# Fitting a Nanobody to a YCII-Related Domain

A surface that mixes oily and charged groups poses a double problem: a binder must cover the first without burying the second unpaired. The site on this YCII-related domain-containing protein from Gammaproteobacteria was such a surface, with helical phenylalanines beside strands bearing acidic side chains.

Target: MKYMLLIYNNPEQQPAYGTPEFETMMAGFFAANEKMKSDGVLVDGESLKEPQTATSVRIKAGKTETMDGPFAETREYLGGYYVVDVPDEESAIKYAEMIPSATFGTIEVRAMMDYNPAG

Starting nanobody: QVQLVESGGGSVQAGGSLRLSCAASGQTSRVDAYGWFRQAPGKEREGVAALKTLNGRTYYADSVKGRFTVSLDNAKNTVYLQMNSLKPEDTALYYCAAVDFVFGDSLEPEVYSYWGQGTQVTVSA

A model of the two together, with the target as the first chain:
Amino acid sequence: MKYMLLIYNNPEQQPAYGTPEFETMMAGFFAANEKMKSDGVLVDGESLKEPQTATSVRIKAGKTETMDGPFAETREYLGGYYVVDVPDEESAIKYAEMIPSATFGTIEVRAMMDYNPAG
Amino acid sequence: QVQLVESGGGSVQAGGSLRLSCAASGQTSRVDAYGWFRQAPGKEREGVAALKTLNGRTYYADSVKGRFTVSLDNAKNTVYLQMNSLKPEDTALYYCAAVDFVFGDSLEPEVYSYWGQGTQVTVSA
């Protein structure tokens, strides 16, 4: 069963570049990535650019509207994701706990839809 | 530990093509991304193209989109950069790079751990 691990970063909590805390965070990301790969559960993953670079788009009364920035205004911003293929949500949560953003932000664990055509 | 050796550089007239190769050896199974970078005299090293190994996704600098293609031959552990429609502005020393985990933008040189020695590309008007 596939789960998306949505990585939300809190810029006020994240360790600063050049600090020992930053190096520990990086080692944690490396370790989580290695564990998911060696366990054969890692399906996909990407990092996103900073939320200030985002553009939000909607169509209203047939007209395209765009806005600078992310749609949601929160203290924690989407910074990336993993997709893991694991037996259950409990297993997905164990991998999420390994990602440093679980300490400095939040990991949202959500099951992915399996869109099989009628059969 | 990953070792990278570039080849395929040379001189070509504007409008021409070149194909760069980067042979990777060592612990290549752990590589998360390969990247191509370039540095012209008096300029900062800049990202050209990158490839994520998990799913084969590719990334390009705006200045090379539609002209350059990055690819990976897993059997040979060799990364290629096909450069078409070359311009004098593409003249630079081209580097291959690799990293075990990309934290940040895959076109930023700071996220890469292993580097080749570079191969020169010269495009004459």

All structures were computed, and changes in binding reflect a model's assessment of each interface rather than measurements. Numbering runs sequentially along each chain instead of following an antibody scheme. Mutations were made in the nanobody's parent sequence, the best design at that point.

## 1. L54H+F103I

Leu54 in CDR2 rested on target Leu42, Val43 and Asp44, and Phe103 in CDR3 on target Phe22, Met25 and Met26. Computed binding went down. No reliable complex emerged; polar histidine may have suited the hydrophobic patch poorly.

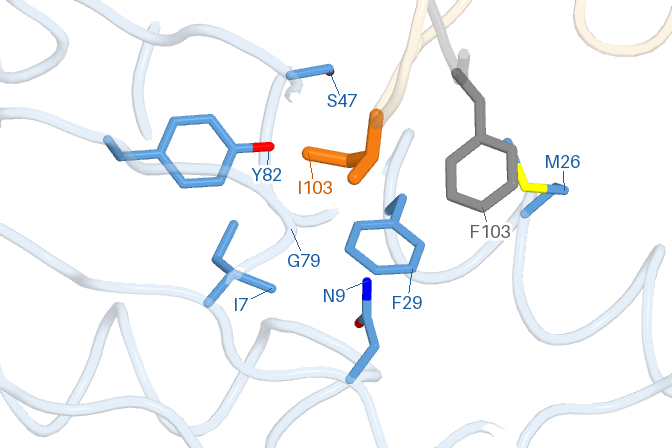
F103I near target Met26, Phe29 and Tyr82, with the old side chain gray, the new one orange and target residues blue. The close-ups each come from a single predicted structure, whose polar contacts are dashed; a bond that most other predictions lack is treated as absent in the text.

## 2. N55D+Y59R

In CDR2, Asn55 hydrogen-bonded to target Asp44 and Tyr59 to target Glu46. The pair was predicted to be harmful. Placement became uncertain, plausibly because Asp55 brought one negative charge up to another.

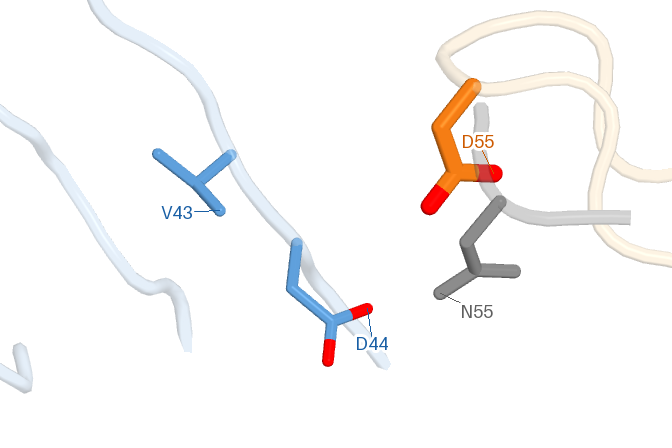
N55D beside target Val43 and Asp44.

## 3. L54S+N55Y+Y59I+V102T

This variant altered three CDR2 residues contacting the target's Leu42–Glu46 stretch, plus CDR3's Val102, which grazed target Ser47. Computed binding fell, with no dependable pose. Serine offered little packing surface and isoleucine no side-chain hydrogen bond, so several losses probably combined.

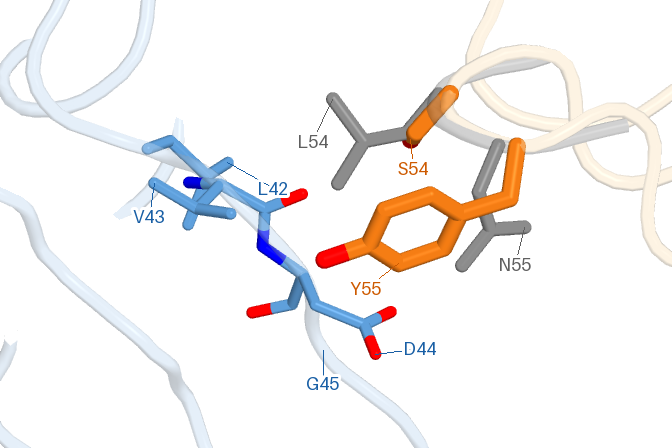
L54S+N55Y overlaid on the earlier pose, near target Leu42 through Gly45.

## 4. V102I+V111I

Both CDR3 valines were peripheral: Val102 brushed target Ser47, and Val111 had no lasting contact. The mutations were predicted to be helpful, and the variant became the parent sequence.

Ile102 packed against target Asn33, Leu42, Gly45 and Tyr82 and made a backbone hydrogen bond to Asn33, while Ile111 still lacked steady contact. Nanobody Asp32 gained a salt bridge to target Lys37, and Phe103 left target Phe22 and Met26. The extra carbon at 102 may have helped reseat the loop between helix and strand.

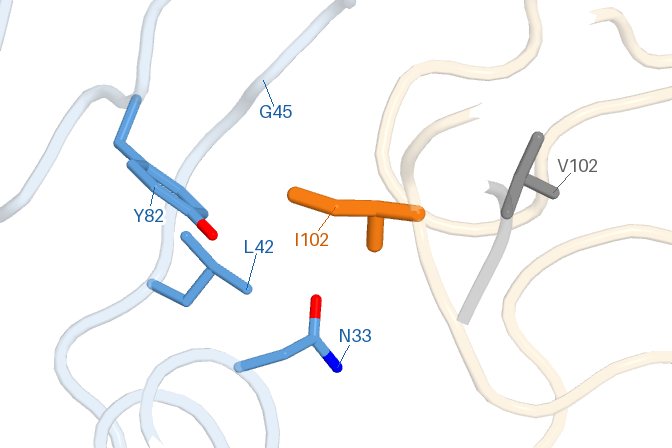
V102I among target Asn33, Leu42, Gly45 and Tyr82, with the old binder overlaid on the new pose.

## 5. F101L+G104F

Phe101 lay against target Met26, Phe29, Phe30 and Asn33, and Gly104 made a backbone hydrogen bond to target Ser47. Computed binding rose sharply, and both mutations were carried forward.

Leu101 kept all but the Met26 contact, and Phe104 kept the backbone bond. Nanobody Val99 now packed on target Phe30 and Tyr59 on target Glu46, while Asp100's backbone bonded to target Asn33. Leucine may have fitted the helix better, or replacing glycine may have stiffened the loop.

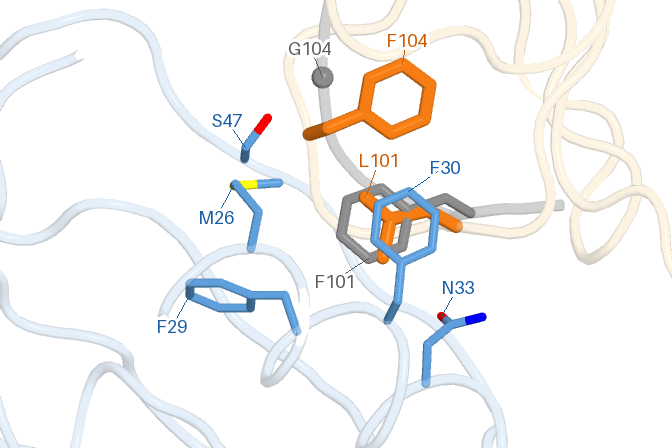
F101L+G104F with target Phe29, Phe30, Asn33 and Ser47.

## 6. D100H+D105I

These CDR3 aspartates made backbone hydrogen bonds to target Asn33 and Ser47, respectively. Replacing them was predicted to be very harmful. The pose became unreliable; since the bonds needed no particular side chain, a change in loop shape was one possible cause.

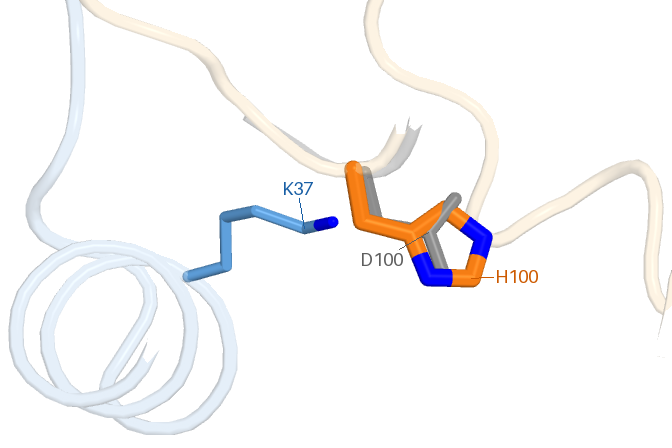
D100H overlaid on the earlier pose, near target Lys37.

## 7. L54F+Y59F+V99F+L101T

Leu54 covered target Leu42 and Val43, Tyr59 bonded to target Glu46, and Val99 and Leu101 shared target Phe30. Computed binding dropped steeply, leaving no credible complex. Two added rings may have crowded the interface, while Phe59 lacked the bonding hydroxyl.

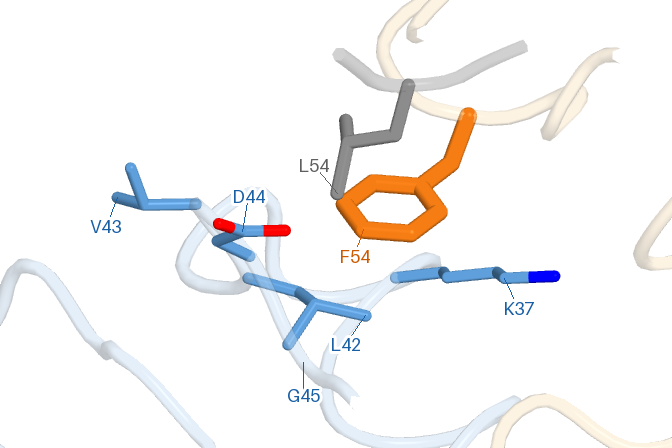
L54F near target Leu42, Val43 and Asp44.

## 8. L54Y+D100G+F104Y+E110K

Leu54 sat on target Leu42 and Val43, the backbones of Asp100 and Phe104 bonded to target Asn33 and Ser47, and CDR3's Glu110 skimmed target Tyr17. The combination was predicted to be strongly harmful.

Both backbone bonds survived, Tyr104 reached target Met26, and Lys110 packed on target Tyr17. However, Tyr54 traded its hydrophobic partners for target Asp44, and Phe103 lost target Tyr81. Those losses perhaps outweighed the gains.

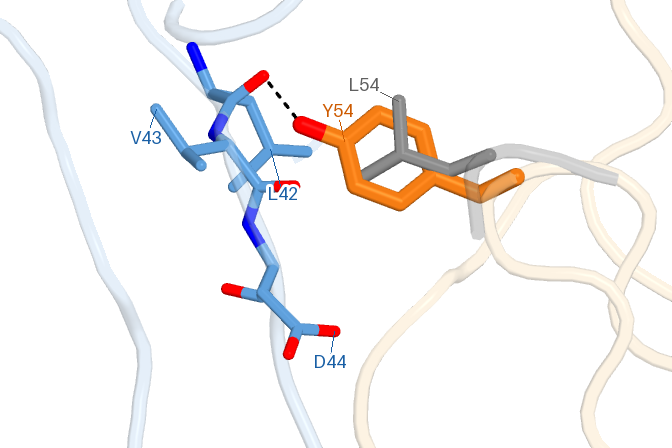
L54Y beside target Leu42, Val43 and Asp44.

## 9. D32Y+L54Y

Asp32 in CDR1 paired with target Lys37 and hydrogen-bonded to target Asn33, while Leu54 touched target Leu42 and Val43. Computed binding went far down. The model found no convincing pose, possibly because one tyrosine removed a salt bridge and the other was too bulky.

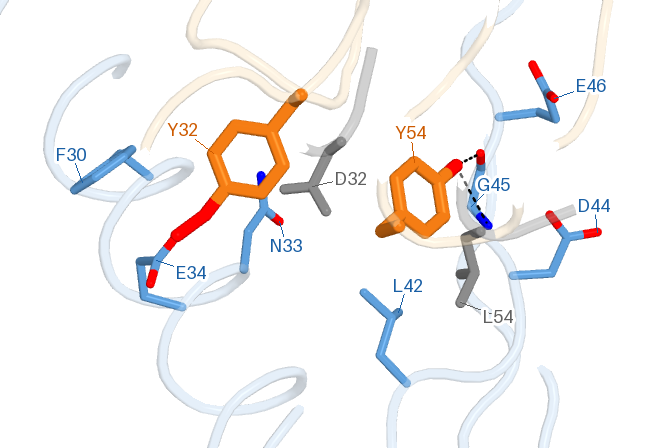
D32Y+L54Y near target Asn33, Leu42 and Asp44.

## 10. K52L+I102T+F103L+I111F

Lys52 in CDR2 formed a salt bridge with target Glu46, and Ile102 packed on target Gly45. Phe103 contacted a broad patch including target Ile7, Phe29, Tyr81 and Tyr82, while Ile111 grazed target Met26 and Phe30. A large fall in computed binding followed. Docking was uncertain, with the lost charge at 52 and added polarity at 102 both plausible causes.

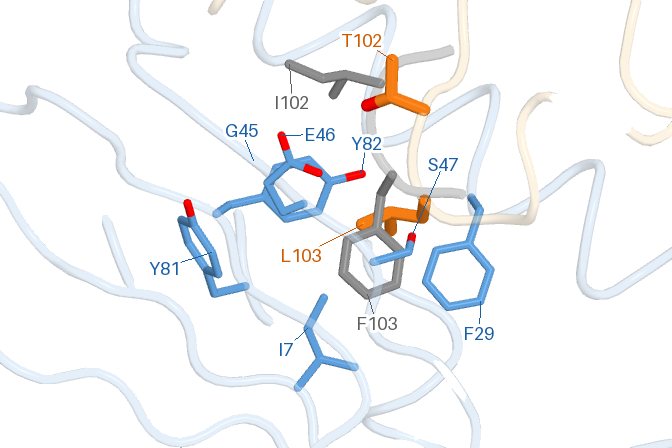
I102T+F103L near target Ile7, Phe29, Gly45 and Tyr82.

## 11. D100S+F103I

Asp100 bonded through its backbone to target Asn33, and Phe103 spanned the patch around target Tyr82. The pair was predicted to be harmless, though no improvement, so the parent sequence stayed.

Ser100 preserved the bond. Ile103 touched only target Gly45, Glu46 and Tyr82, but Ile102 also reached Tyr82, perhaps compensating. Apparently neither the charge at 100 nor the ring at 103 was essential.

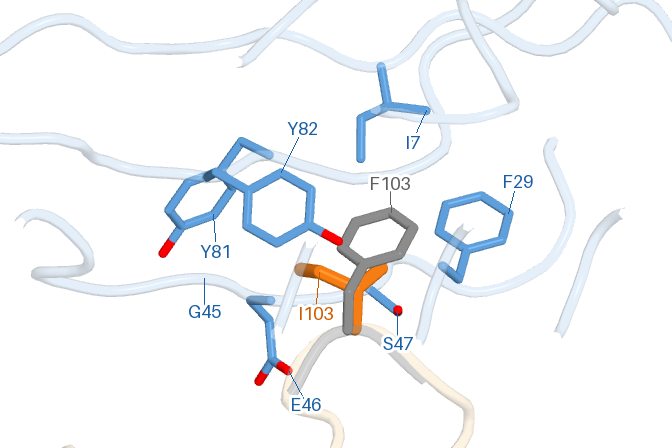
F103I with target Gly45, Glu46 and Tyr82.

## 12. L54K+I102Y+F103I+F104L

Leu54 packed on target Leu42 and Val43, while residues 102–104 ran along target Gly45 to Ser47. This variant was predicted to be very harmful and had no trustworthy pose. Since Ile103 had just been tolerated, likelier causes included a charge on the hydrophobic patch and an oversized Tyr102.

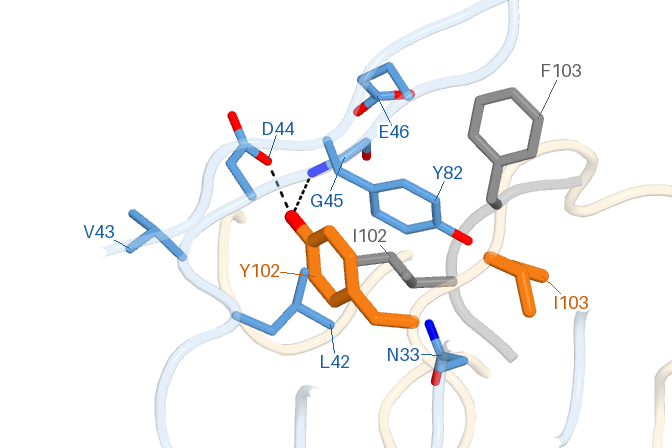
I102Y+F103I near target Asn33, Gly45 and Tyr82.

## 13. R57S+F104Q

Arg57 in CDR2 formed salt bridges with target Asp44 and Glu46, and Phe104's backbone bonded to target Ser47. Computed binding plunged. No pose was well supported, probably in part because short, neutral serine could not bridge the two carboxylates.

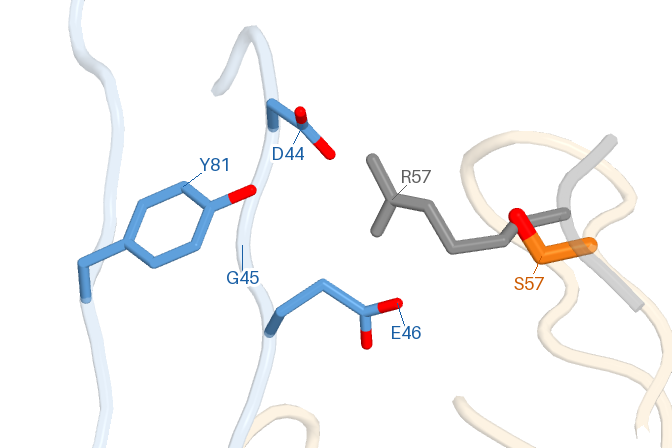
R57S near target Asp44, Glu46 and Tyr81.

## 14. D32E+Y59F

Asp32 engaged target Asn33 and Lys37, and Tyr59 hydrogen-bonded to target Glu46. Though conservative, the mutations were predicted to be highly harmful. The complex became doubtful, suggesting that the acid's length, the tyrosine's hydroxyl, or both mattered.

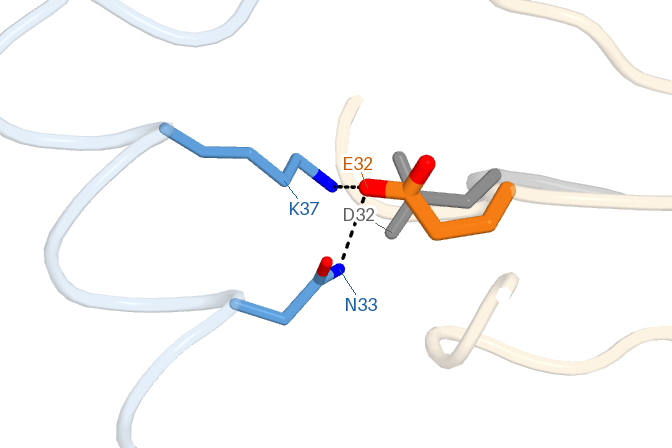
D32E beside target Asn33 and Lys37.

## 15. D32I+E110F

Asp32 held its salt bridge to target Lys37, whereas Glu110 hardly reached target Tyr17. Computed binding declined greatly, with no settled pose. Isoleucine's inability to make the polar contacts of Asp32 seemed the likelier cause.

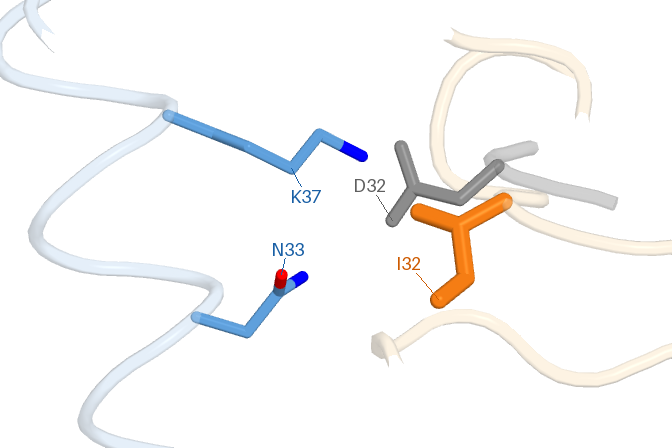
D32I beside target Asn33 and Lys37.

## 16. R30F+V99P

Arg30 in CDR1 made a salt bridge to target Glu34 and a backbone bond to target Lys37, and Val99 packed on target Phe30. The pair was predicted to be severely harmful. The nanobody could not be placed reliably; proline may have distorted CDR3, or the new ring may have suited its charged surroundings poorly.

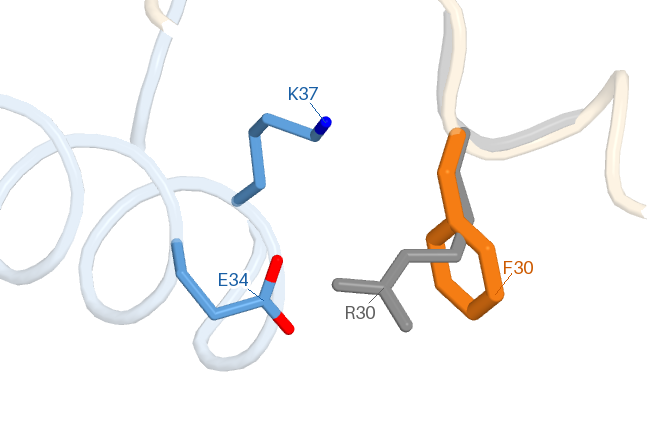
R30F overlaid on the earlier pose, near target Glu34 and Lys37.

## 17. R30A+L54M+D100N+F103V

Arg30 contacted target Glu34 and Lys37, Leu54 target Leu42 and Val43, Asp100 target Asn33, and Phe103 the patch around target Tyr82. Computed binding went up, making this variant the parent sequence.

Ala30 gave up the salt bridge but, like Asn100, kept its backbone bond, and Met54 retained leucine's partners. Val103 packed on target Gly45, Glu46, Ser47 and Tyr82, while Ile102 gained target Asp44 and Tyr82. A smaller residue at 103 may have let the loop settle closer, although no mutation could be credited alone.

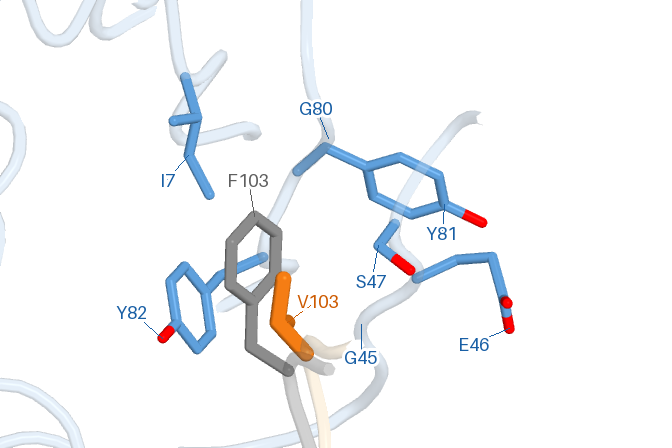
F103V with target Gly45, Glu46, Ser47 and Tyr82.

## 18. D32N+L101Y+I102F+V103Y

Asp32 paired with target Lys37, Leu101 lay on the target helix at Phe29 and Phe30, and Ile102 and Val103 shared target Gly45 and Tyr82. Computed binding fell heavily, and no reliable pose remained. Three consecutive rings probably overfilled the site, while Asn32 could form no salt bridge.

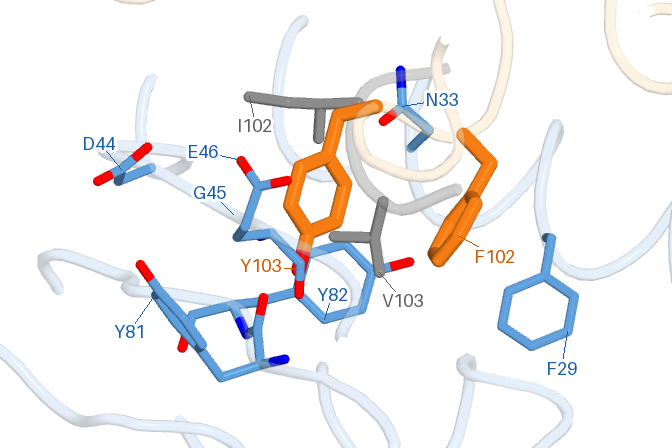
I102F+V103Y overlaid on the earlier pose, near target Asn33, Gly45 and Tyr82.

## What the Target Wants

Variant 17 was the best design, with a confidently modelled interface and predicted binding far above the start. It carried R30A+L54M+D100N+F101L+V102I+F103V+G104F+V111I.

Final nanobody: QVQLVESGGGSVQAGGSLRLSCAASGQTSAVDAYGWFRQAPGKEREGVAALKTMNGRTYYADSVKGRFTVSLDNAKNTVYLQMNSLKPEDTALYYCAAVNLIVFDSLEPEIYSYWGQGTQVTVSA

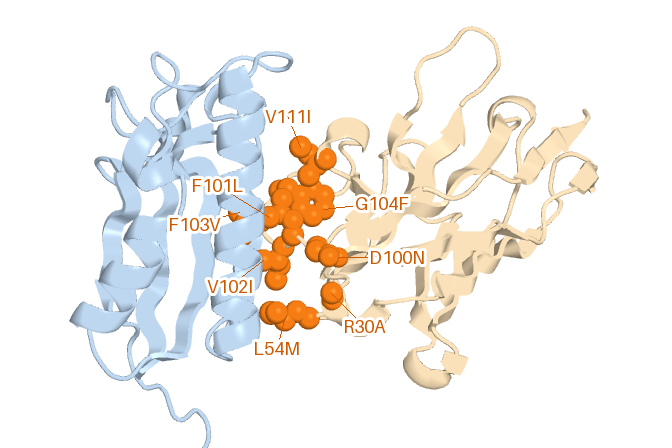
The final complex, with the target pale blue, the binder pale orange and side chains differing from the start as orange spheres.

The predictions favored an aliphatic CDR3 core: Leu101 against target Phe29 and Phe30, with Ile102 and Val103 against target Gly45 and Tyr82. Flanking it, Asn100 and Phe104 made backbone bonds to target Asn33 and Ser47. Leucine or methionine at 54 covered target Leu42 and Val43.

They also favored keeping the polar partners: Lys52, Asn55, Arg57 and Tyr59 for target Asp44 and Glu46, and Asp32 for target Lys37. The salt bridge from nanobody position 30 appeared dispensable.

Computed binding went down in every variant that replaced those polar partners, put a ring or a polar side chain at 54, or put an aromatic residue at 102. Because mutations always came in groups, these are patterns to avoid rather than isolated effects.